# Shaping a minibinder against RecX

The target is the regulatory protein RecX from Bacteroidota, possibly a single domain of it: MPSEEYKKAYIFLSNKCSKKEFSSREALKACSKFKLKIVDKNNLINELKKQNFINHERFSKAFVHDRFNFYRWGRNKIIHHLKQKGIEEFYIQKAIESISDDLYYKLLSEEAIKKYHTMKAPIDFQSKQKLMKFLYQKGFETELVYNEVEKLFP

The starting binder has 70 residues: SEQEEIEAELDRLLARAVAAGLVPAEMARAIQRRKAAGLRVTKYVDDDEIAKMSPEDKRVAERINELLAK

Here is the predicted structure of the unmutated complex.
């Protein structure tokens, strides 16, 4: 029979998961106040997955959609954050692949143009370096960044 | 009701986060619509992003994440 601490943790996490998407790592962090043995933590996560309270495919799809469309992140930043959440590589790749190349290049171009127009004269080599760094830090691939920035700095 | 109070506090904190440049306005509106519809959302911001925030911004972000799970 499951311990009382396990039952309390399950009720707590199932309630939270019904209202917000959680990765397994986030769920374990959220229930750290419950004193659970490692075996019970594993069983808890497995049960939450079995009951569809936790679903890493669903999590990664929602995360990618929001970070790309609203936060306007490039793929490298999105992938980095999903890996840190413990999402399996095949779910990460599947979610990332849902972004069409056309949409991706358009978003990169828009971010580059928008940032370029915030820069103060004189536009010089430092401005070019700052723009490339900005786009790289948003998670865009170095080669794509070079190509887009070259269009703006003749 | 308790749900109405949760949504009202969430709306105020999201507006503050938008004004502070911490969340895009379109994302804040998407969060509000999903929460009102009873749909699940991901975290507002990740823990490693929160760790880089000022103490005031961190408190706002943590409260938003808490409310999303209510």
């Amino acid at each position: 029979m499951p311990s009382e601490e396990y039952k309390k943790a399950y009720i707590f996490l199932s309630n939270k998961c019904s209202k917000k998407e959680f990765s397994s790592r986030e769920a374990l962090k959220a229930c750290s106040k419950f004193k659970l043995k490692i075996v019970d933590k594993n069983n808890l996560i497995n049960e939450l997955k079995k009951q569809n309270f936790i679903n890493h495919e669903r999590f990664s799809k929602a995360f990618v959609h929001d970070r790309f469309n609203f936060y306007r992140w490039g793929r490298n930043k999105i992938i980095h954050h999903l890996k840190q959440k413990g999402i399996e590589e095949f779910y990460i790749q599947k979610a990332i692949e849902s972004i069409s190349d056309d949409l991706y290049y358009k978003l990169l171009s828009e971010e580059a143009i928008k940032k370029y127009h915030t820069m103060k004269a004189p536009i010089d080599f430092q401005s070019k370096q700052k723009l490339m760094k900005f786009l790289y830090q948003k998670g865009f691939e170095t080669e794509l960044v070079y190509n887009e920035v070259e269009k703006l700095f003749p | 009701s308790e749900q109405e109070e949760i949504e009202a506090e969430l709306d105020r904190l999201l507006a503050r986060a938008v004004a502070a440049g911490l969340v895009p306005a379109e994302m804040a509106r998407a969060i509000q619509r999903r929460k009102a519809a009873g749909l699940r959302v991901t975290k507002y911001v990740d823990d490693d992003e929160i760790a880089k925030m000022s103490p005031e911004d961190k408190r706002v972000a943590e409260r938003i994440n808490e409310l999303l799970a209510k």

At one end of the site, the target offers a lysine-rich stretch from Lys16 to Glu21. Elsewhere it presents the aromatic rings of Phe70 and Tyr71, and a largely basic patch of Phe63, Arg67, His81 and Lys85. The binder lays its second helix against the rings and runs a loop, including residues 40 to 46, across the site. All structures and binding changes here are computed predictions, not measurements.

## 1. Asp46→Glu

The binder's loop residue Asp46 rests against target Phe63 and His81 and forms a salt bridge with Lys85. Would Asp46→Glu strengthen the grip?

Yes, predicted binding strengthens. Glu46 keeps those partners and adds a salt bridge to target Arg67, probably because its extra methylene carries the charge farther. Binder Glu49 also pairs with target Lys77. This variant becomes the parent sequence, the best so far, on which further changes are made.

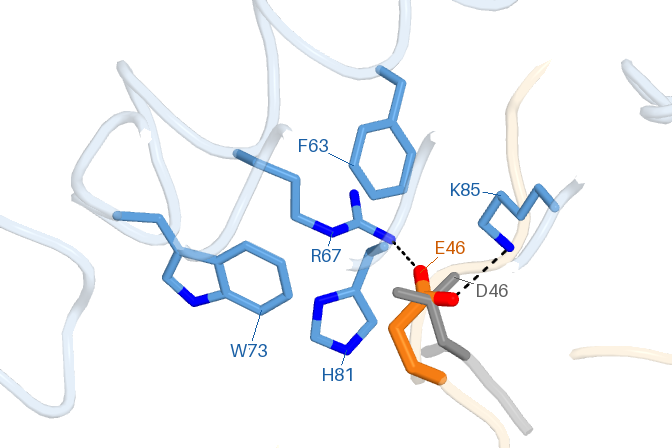
Asp46→Glu, with the old side chain gray, the new one orange, and target Phe63, Arg67, Trp73, His81 and Lys85 blue. Each close-up shows one of several predicted models, with close polar atoms joined by dashes; the text follows the consensus of the predictions, so the two can differ.

## 2. Arg40→Asn

In the same loop, binder Arg40 hydrogen-bonds to the backbone of target Cys17 and lies along Ser18 to Glu21. If Arg40→Asn were built, would it beat the parent sequence?

Probably not; it is predicted to fall far short. No reliable bound arrangement emerges, so we can only suspect that the short, polar asparagine supports the loop's shape poorly. Arg40 stays.

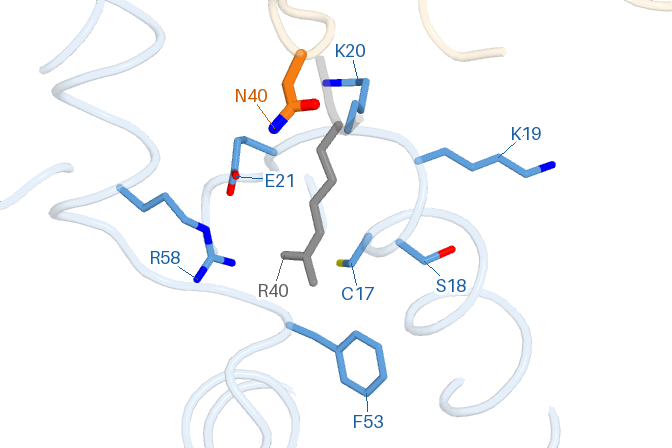
Arg40→Asn beside target Cys17 to Glu21, Phe53 and Arg58.

## 3. Tyr44→Ala

Binder Tyr44, also in the loop, hydrogen-bonds through its backbone to target Tyr71. Tighter or looser after Tyr44→Ala?

Much tighter, by prediction. The backbone bond survives without the ring. Binder Val41 gains a backbone hydrogen bond with target Lys19, and binder Pro24 and Asp48 settle against target Phe70 and His81 respectively, though binder Arg40 leaves target Lys20. Shedding bulk may let the loop seat better. Ala44 joins the parent sequence.

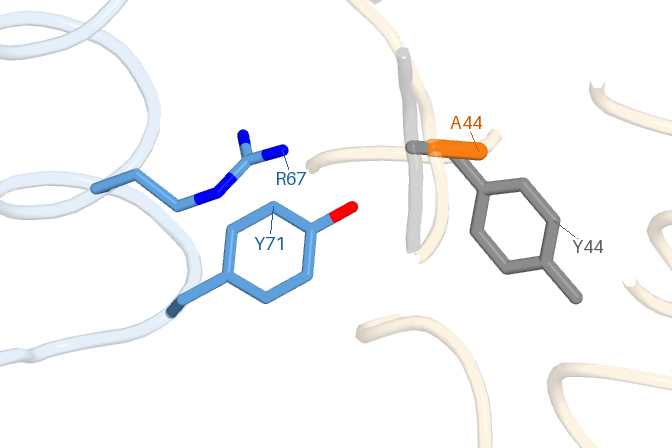
Tyr44→Ala beside target Arg67 and Tyr71.

## 4. Arg40→Phe

Binder Arg40 now touches target Lys19 and Glu21 and still bonds to the Cys17 backbone. How would you characterise binding after Arg40→Phe?

Severely impaired, in the model. The ring lies against target Ser18, Lys19 and Glu21, but the bond to Cys17 goes, as do the contacts of binder Val41 with target Lys19 and binder Ala69 with target Lys16. A bulky ring plausibly disturbs the neighbouring backbone pairing. We keep arginine.

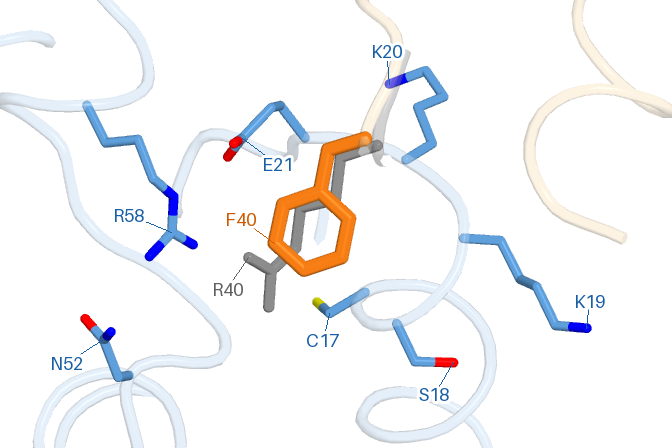
Arg40→Phe beside target Cys17 to Glu21, Asn52 and Arg58.

## 5. Lys35→Arg and Ala69→Glu

Lys35, in the binder's second helix, grazes target Lys19, while Ala69, in its fourth, sits against target Lys16 and Phe22. Is it true that Lys35→Arg with Ala69→Glu would leave binding unaffected?

No, predicted binding rises. Arg35 remains peripheral, but Glu69 forms a salt bridge with target Lys16 and also touches Lys20. Binder Thr42 gains a hydrogen bond to target Arg67. An acid among lysines is an appealing explanation, though the paired changes prevent us from assigning credit. Both are carried forward.

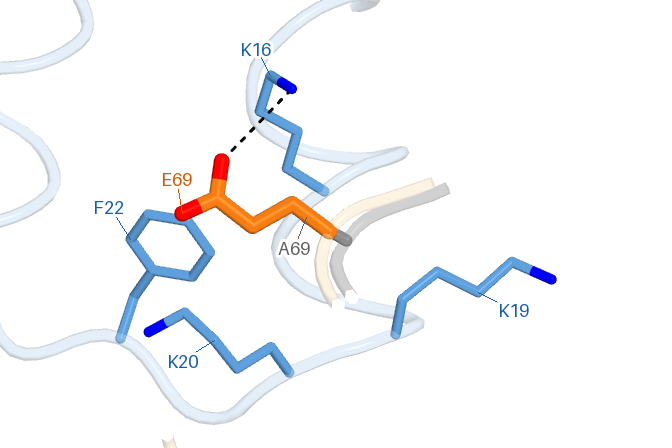
Ala69→Glu beside target Lys16, Lys19, Lys20 and Phe22.

## 6. Glu26→Tyr and Glu69→Asp

Binder Glu26, in the second helix, leans on target Phe70, and binder Glu69 pairs with target Lys16. Would Glu26→Tyr with Glu69→Asp strengthen the grip?

No, the modelled grip weakens greatly, and the binder shifts. Tyr26 meets target Phe134 and Lys138, Asp69 pairs with target Lys20, and binder Pro24 loses target Phe70 and Tyr71. The tyrosine may favor a different placement, but this variant alone cannot separate the changes. Neither is kept.

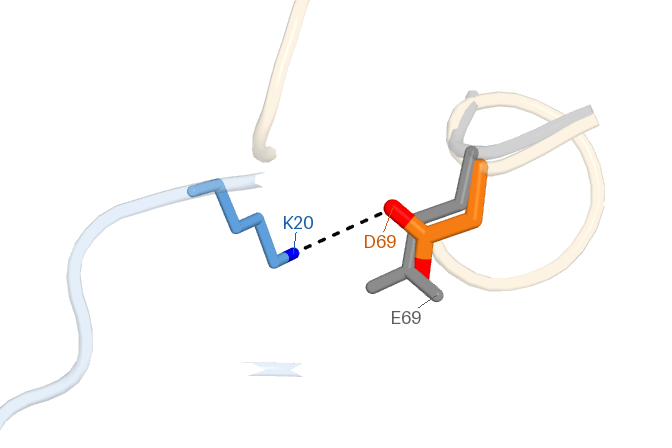
Glu69→Asp near target Lys20, with the parent binder overlaid on the variant's pose.

## 7. Glu46→Met

Binder Glu46 bridges to target Arg67 and Lys85 while touching Phe63 and His81. If Glu46→Met were built, would it outdo the parent sequence?

Probably not; it is expected to fall well short. Methionine finds no lasting contact, the binder moves, and its Thr42 and Asp48 lose contacts with target Arg67 and His81. Length without negative charge appears insufficient in this basic patch. Glu46 stays.

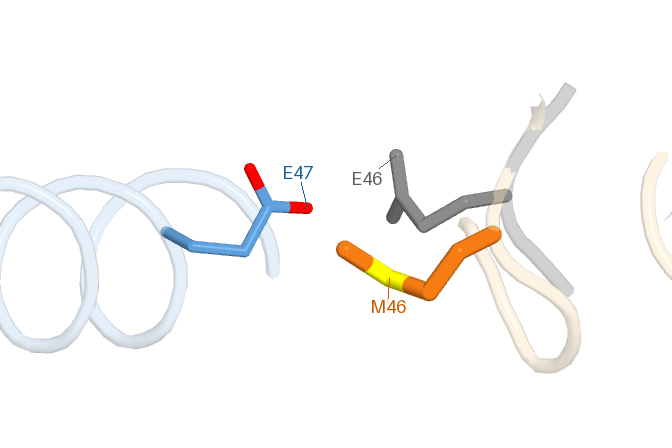
Glu46→Met near target Glu47, with the parent binder overlaid on the variant's pose.

## 8. Met27→Phe and Lys43→Gln

Met27, in the binder's second helix, nestles against target Asp66, Phe70 and Tyr71. Binder Lys43 bonds through its backbone to target Arg67, with its charge near Lys85. Tighter or looser after Met27→Phe and Lys43→Gln?

Neither, really, in the prediction. Phe27 covers the same residues, and Gln43 keeps the backbone bond while removing a possible repulsion. Each probably does its predecessor's job, although opposing effects could cancel. The parent sequence stands.

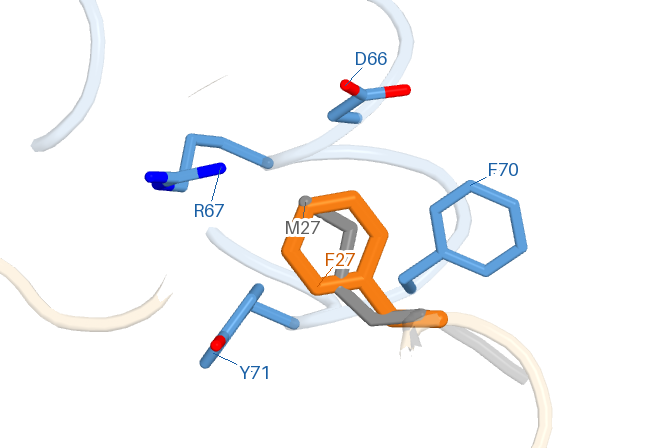
Met27→Phe beside target Asp66, Arg67, Phe70 and Tyr71.

## 9. Arg40→Pro

Binder Arg40 now bonds to the backbones of target Cys17 and Asn52 and touches Ser18 to Glu21 and the similarly charged Arg58. How would you describe binding after Arg40→Pro?

About unchanged, as computed. Pro40 touches only target Lys20 and Glu21, so arginine's hydrogen bonds appear dispensable, and contacts alone do not explain the result. Perhaps proline's ring holds the loop in a shape that arginine secures through its contacts. The change is not adopted.

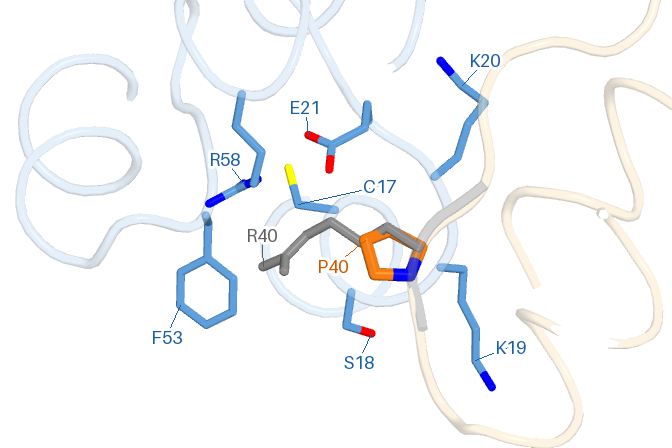
Arg40→Pro beside target Cys17 to Glu21, Phe53 and Arg58.

## 10. Glu26→Arg

Binder Glu26 lies against target Phe70. Is it true that reversing its charge with Glu26→Arg would leave binding unaffected?

Yes, predicted binding is essentially unaffected. Arg26 still touches Phe70 and adds a hydrogen bond to the backbone of target Asn69, but approaches the target's positive Arg72. These effects may offset each other, or contact with the ring may be what chiefly matters. Glu26 remains.

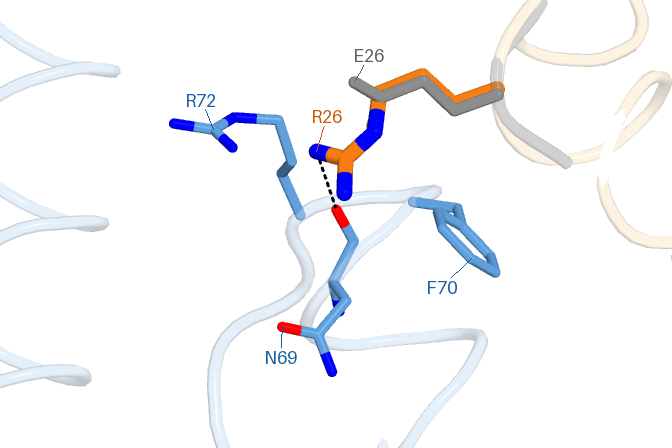
Glu26→Arg beside target Asn69, Phe70 and Arg72.

## 11. Leu39→Met

The binder's loop residue Leu39 only brushes target Lys19. Would Leu39→Met strengthen the grip?

No, modelled binding stays roughly where it was. Methionine makes the same glancing contact, and exchanging hydrophobic side chains at the rim probably offers the target nothing new. Leu39 stays.

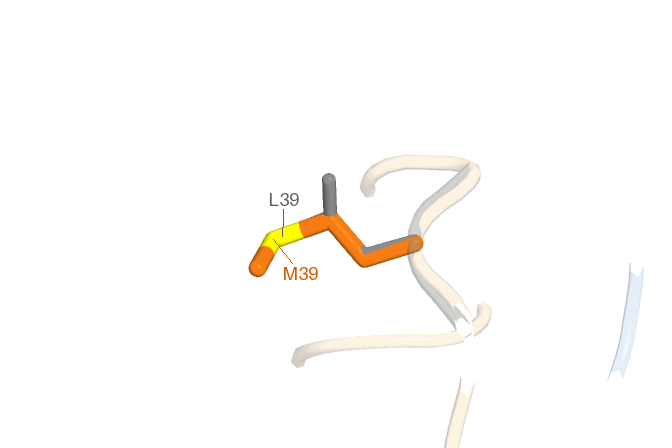
Leu39→Met, with no target residue near enough to be drawn.

## 12. Lys70→Arg

Lys70, at the binder's C-terminus, now scarcely reaches target Lys19. If Lys70→Arg were built, would it beat the parent sequence?

Probably not; they are predicted to be even. Arg70 skims target Lys16 and Lys19, and presumably has as little to gain from these lysines as the positive residue it replaces. Lys70 is retained.

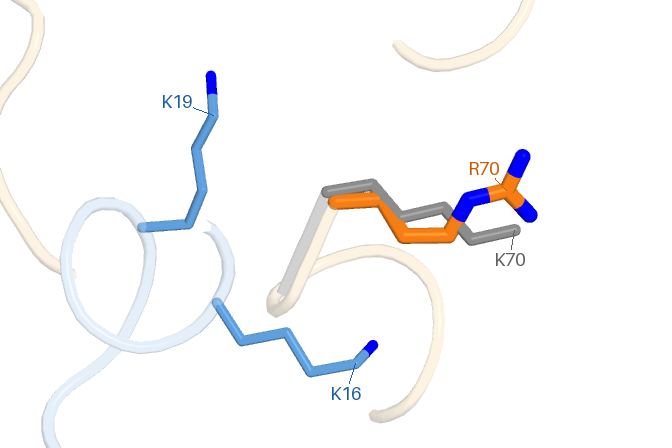
Lys70→Arg beside target Lys16 and Lys19.

## 13. Glu46→Leu

Binder Glu46 combines contact with the rings of target Phe63 and His81 with salt bridges to Arg67 and Lys85. Tighter or looser after Glu46→Leu?

Far looser, by prediction, with no dependable placement of the binder. Leucine might suit the rings, but it cannot pair with the charges. Together with methionine, it suggests that this patch needs a carboxylate. We keep Glu46.

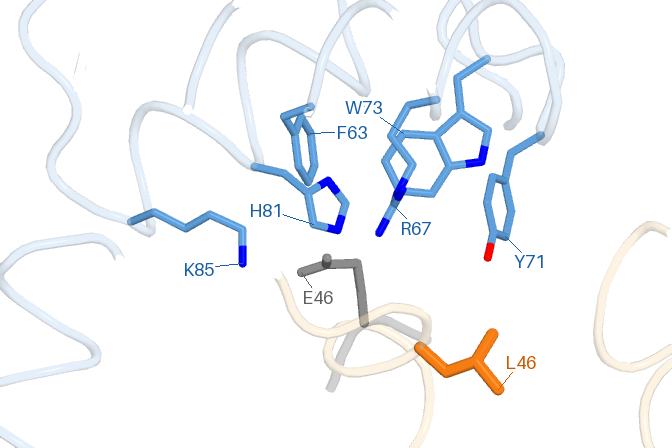
Glu46→Leu overlaid on the parent's pose, among target Phe63, Arg67, His81 and Lys85.

## 14. Ala30→Trp

Ala30, in the binder's second helix, sets its methyl group against target Phe70. How would you characterise binding after Ala30→Trp?

Greatly impaired, in the model, which yields no trustworthy complex to inspect. The helix probably passes too close to Phe70 to leave room for an indole ring. Ala30 stays.

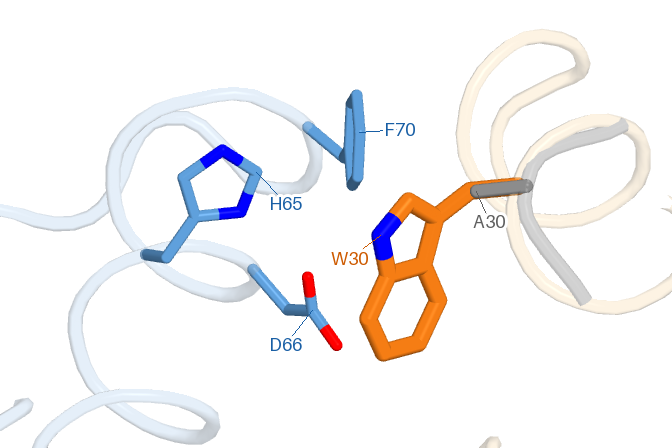
Ala30→Trp overlaid on the parent's pose, beside target His65, Asp66 and Phe70.

## 15. Gln3→Ile and Glu26→Lys

Gln3, in the binder's first helix, makes faint contact with target Lys19, and binder Glu26 rests on target Phe70. Is it true that Gln3→Ile with Glu26→Lys would leave binding unaffected?

Yes, computed binding is much the same. Ile3 has no consistent partner, while Lys26 still meets Phe70. Glutamate, arginine and lysine all have flexible methylene stems, which may matter more to that ring than their charges do. Neither change is kept.

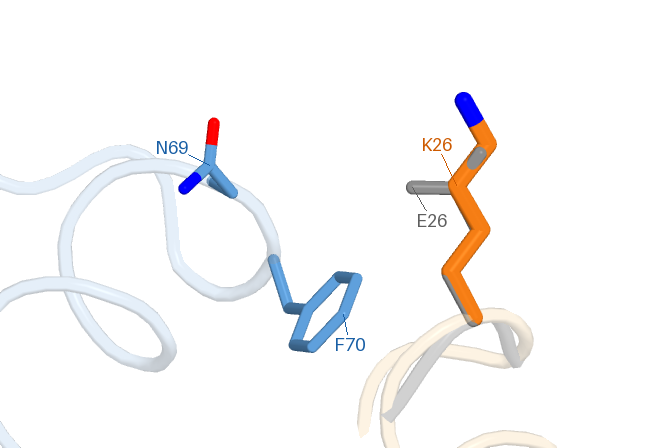
Glu26→Lys beside target Asn69 and Phe70.

## 16. Glu69→Asp

Binder Glu69 pairs with target Lys16 and touches Lys20 and Phe22. Would Glu69→Asp on its own strengthen the grip?

No, predicted binding holds about level. The shorter acid keeps the same partners, salt bridge included, so either length seems adequate. This points to Glu26→Tyr, alone or in combination, as the likely trouble in variant 6. Glu69 remains.

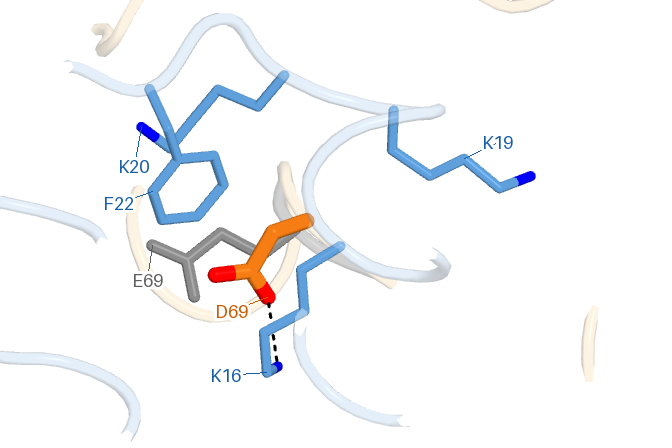
Glu69→Asp beside target Lys16, Lys19, Lys20 and Phe22.

## 17. Pro24→Phe

Pro24, in the loop before the binder's second helix, tucks against target Phe70 and Tyr71. If Pro24→Phe were built, would it surpass the parent sequence?

Probably not; it is expected to trail far behind. Phe24 makes no stable contact, binder Glu26 loses target Phe70, and binder Arg40 and Glu69 lose some packing too. Proline's compact, rigid ring likely both fits this spot and positions the helix, so it is hard to replace with bulk. Pro24 stays.

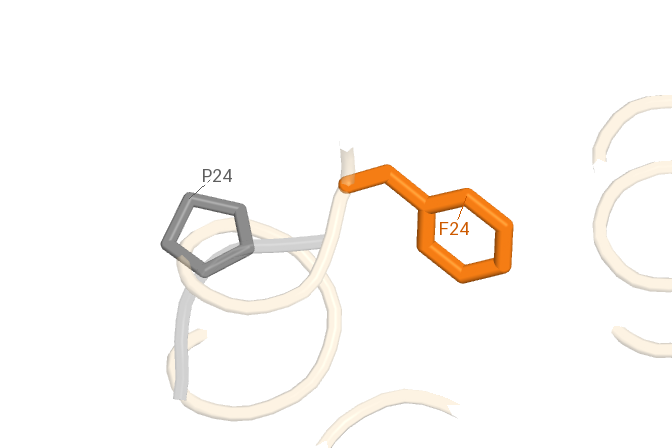
Pro24→Phe, with the parent binder overlaid on the variant's pose and no target residue near enough to be drawn.

## 18. Arg40→Asp

Binder Arg40 stretches along target Ser18 to Glu21 and bonds to the Cys17 and Asn52 backbones, close to positive Arg58. Tighter or looser after Arg40→Asp?

Much looser, by prediction, and no convincing bound structure appears. Nearby positive charges seem insufficient to make an acid welcome. Like asparagine, aspartate has neither arginine's reach nor proline's rigidity, which may leave the loop poorly organised. Arg40 is retained.

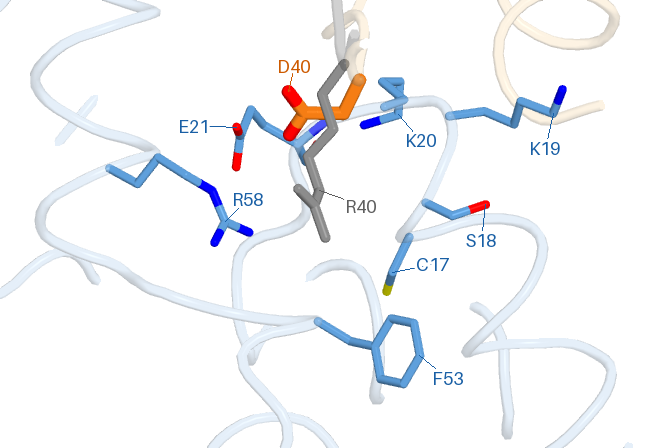
Arg40→Asp overlaid on the parent's pose, beside target Cys17 to Glu21, Phe53 and Arg58.

## What RecX asks of a binder

The best design overall carries Lys35→Arg, Tyr44→Ala, Asp46→Glu and Ala69→Glu. It has a confidently modelled interface and is predicted to bind far better than the start.

Its sequence is: SEQEEIEAELDRLLARAVAAGLVPAEMARAIQRRRAAGLRVTKAVEDDEIAKMSPEDKRVAERINELLEK

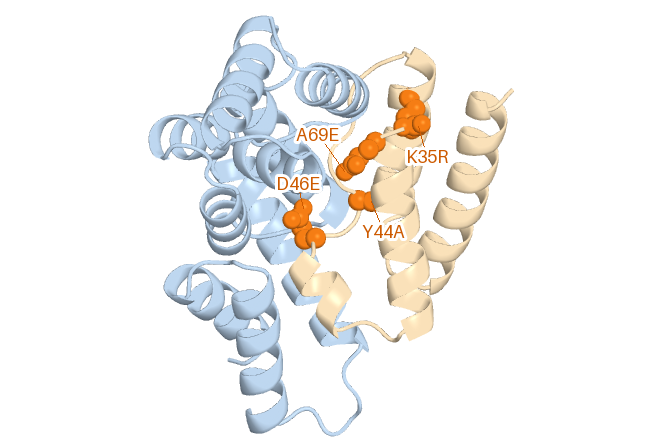
The whole final complex, with the target pale blue, the binder pale orange and side chains that differ from the start as orange spheres.

The predictions favor a binder loop whose backbone, at residues 41, 43 and 44, bonds to target Lys19, Glu21, Arg67 and Tyr71. Within that loop, position 44 does much better with alanine than tyrosine. Position 46 prefers glutamate, which reaches target Arg67 and Lys85; aspartate does less well, and methionine and leucine fare badly. Position 40 accepts arginine or proline, but not asparagine, aspartate or phenylalanine.

Around target Phe70 and Tyr71, the predictions favor compact binder residues, Pro24 and Ala30, with a hydrophobic side chain at 27 and a flexible one of either charge at 26. They disfavor large aromatics at 24 and 30, and probably at 26. Binder Arg34 pairs with target Asp66, though no variant tests it.

Near target Lys16, either acid serves at binder position 69. The changes tried at the binder's peripheral positions 3, 39 and 70 bring no predicted gain.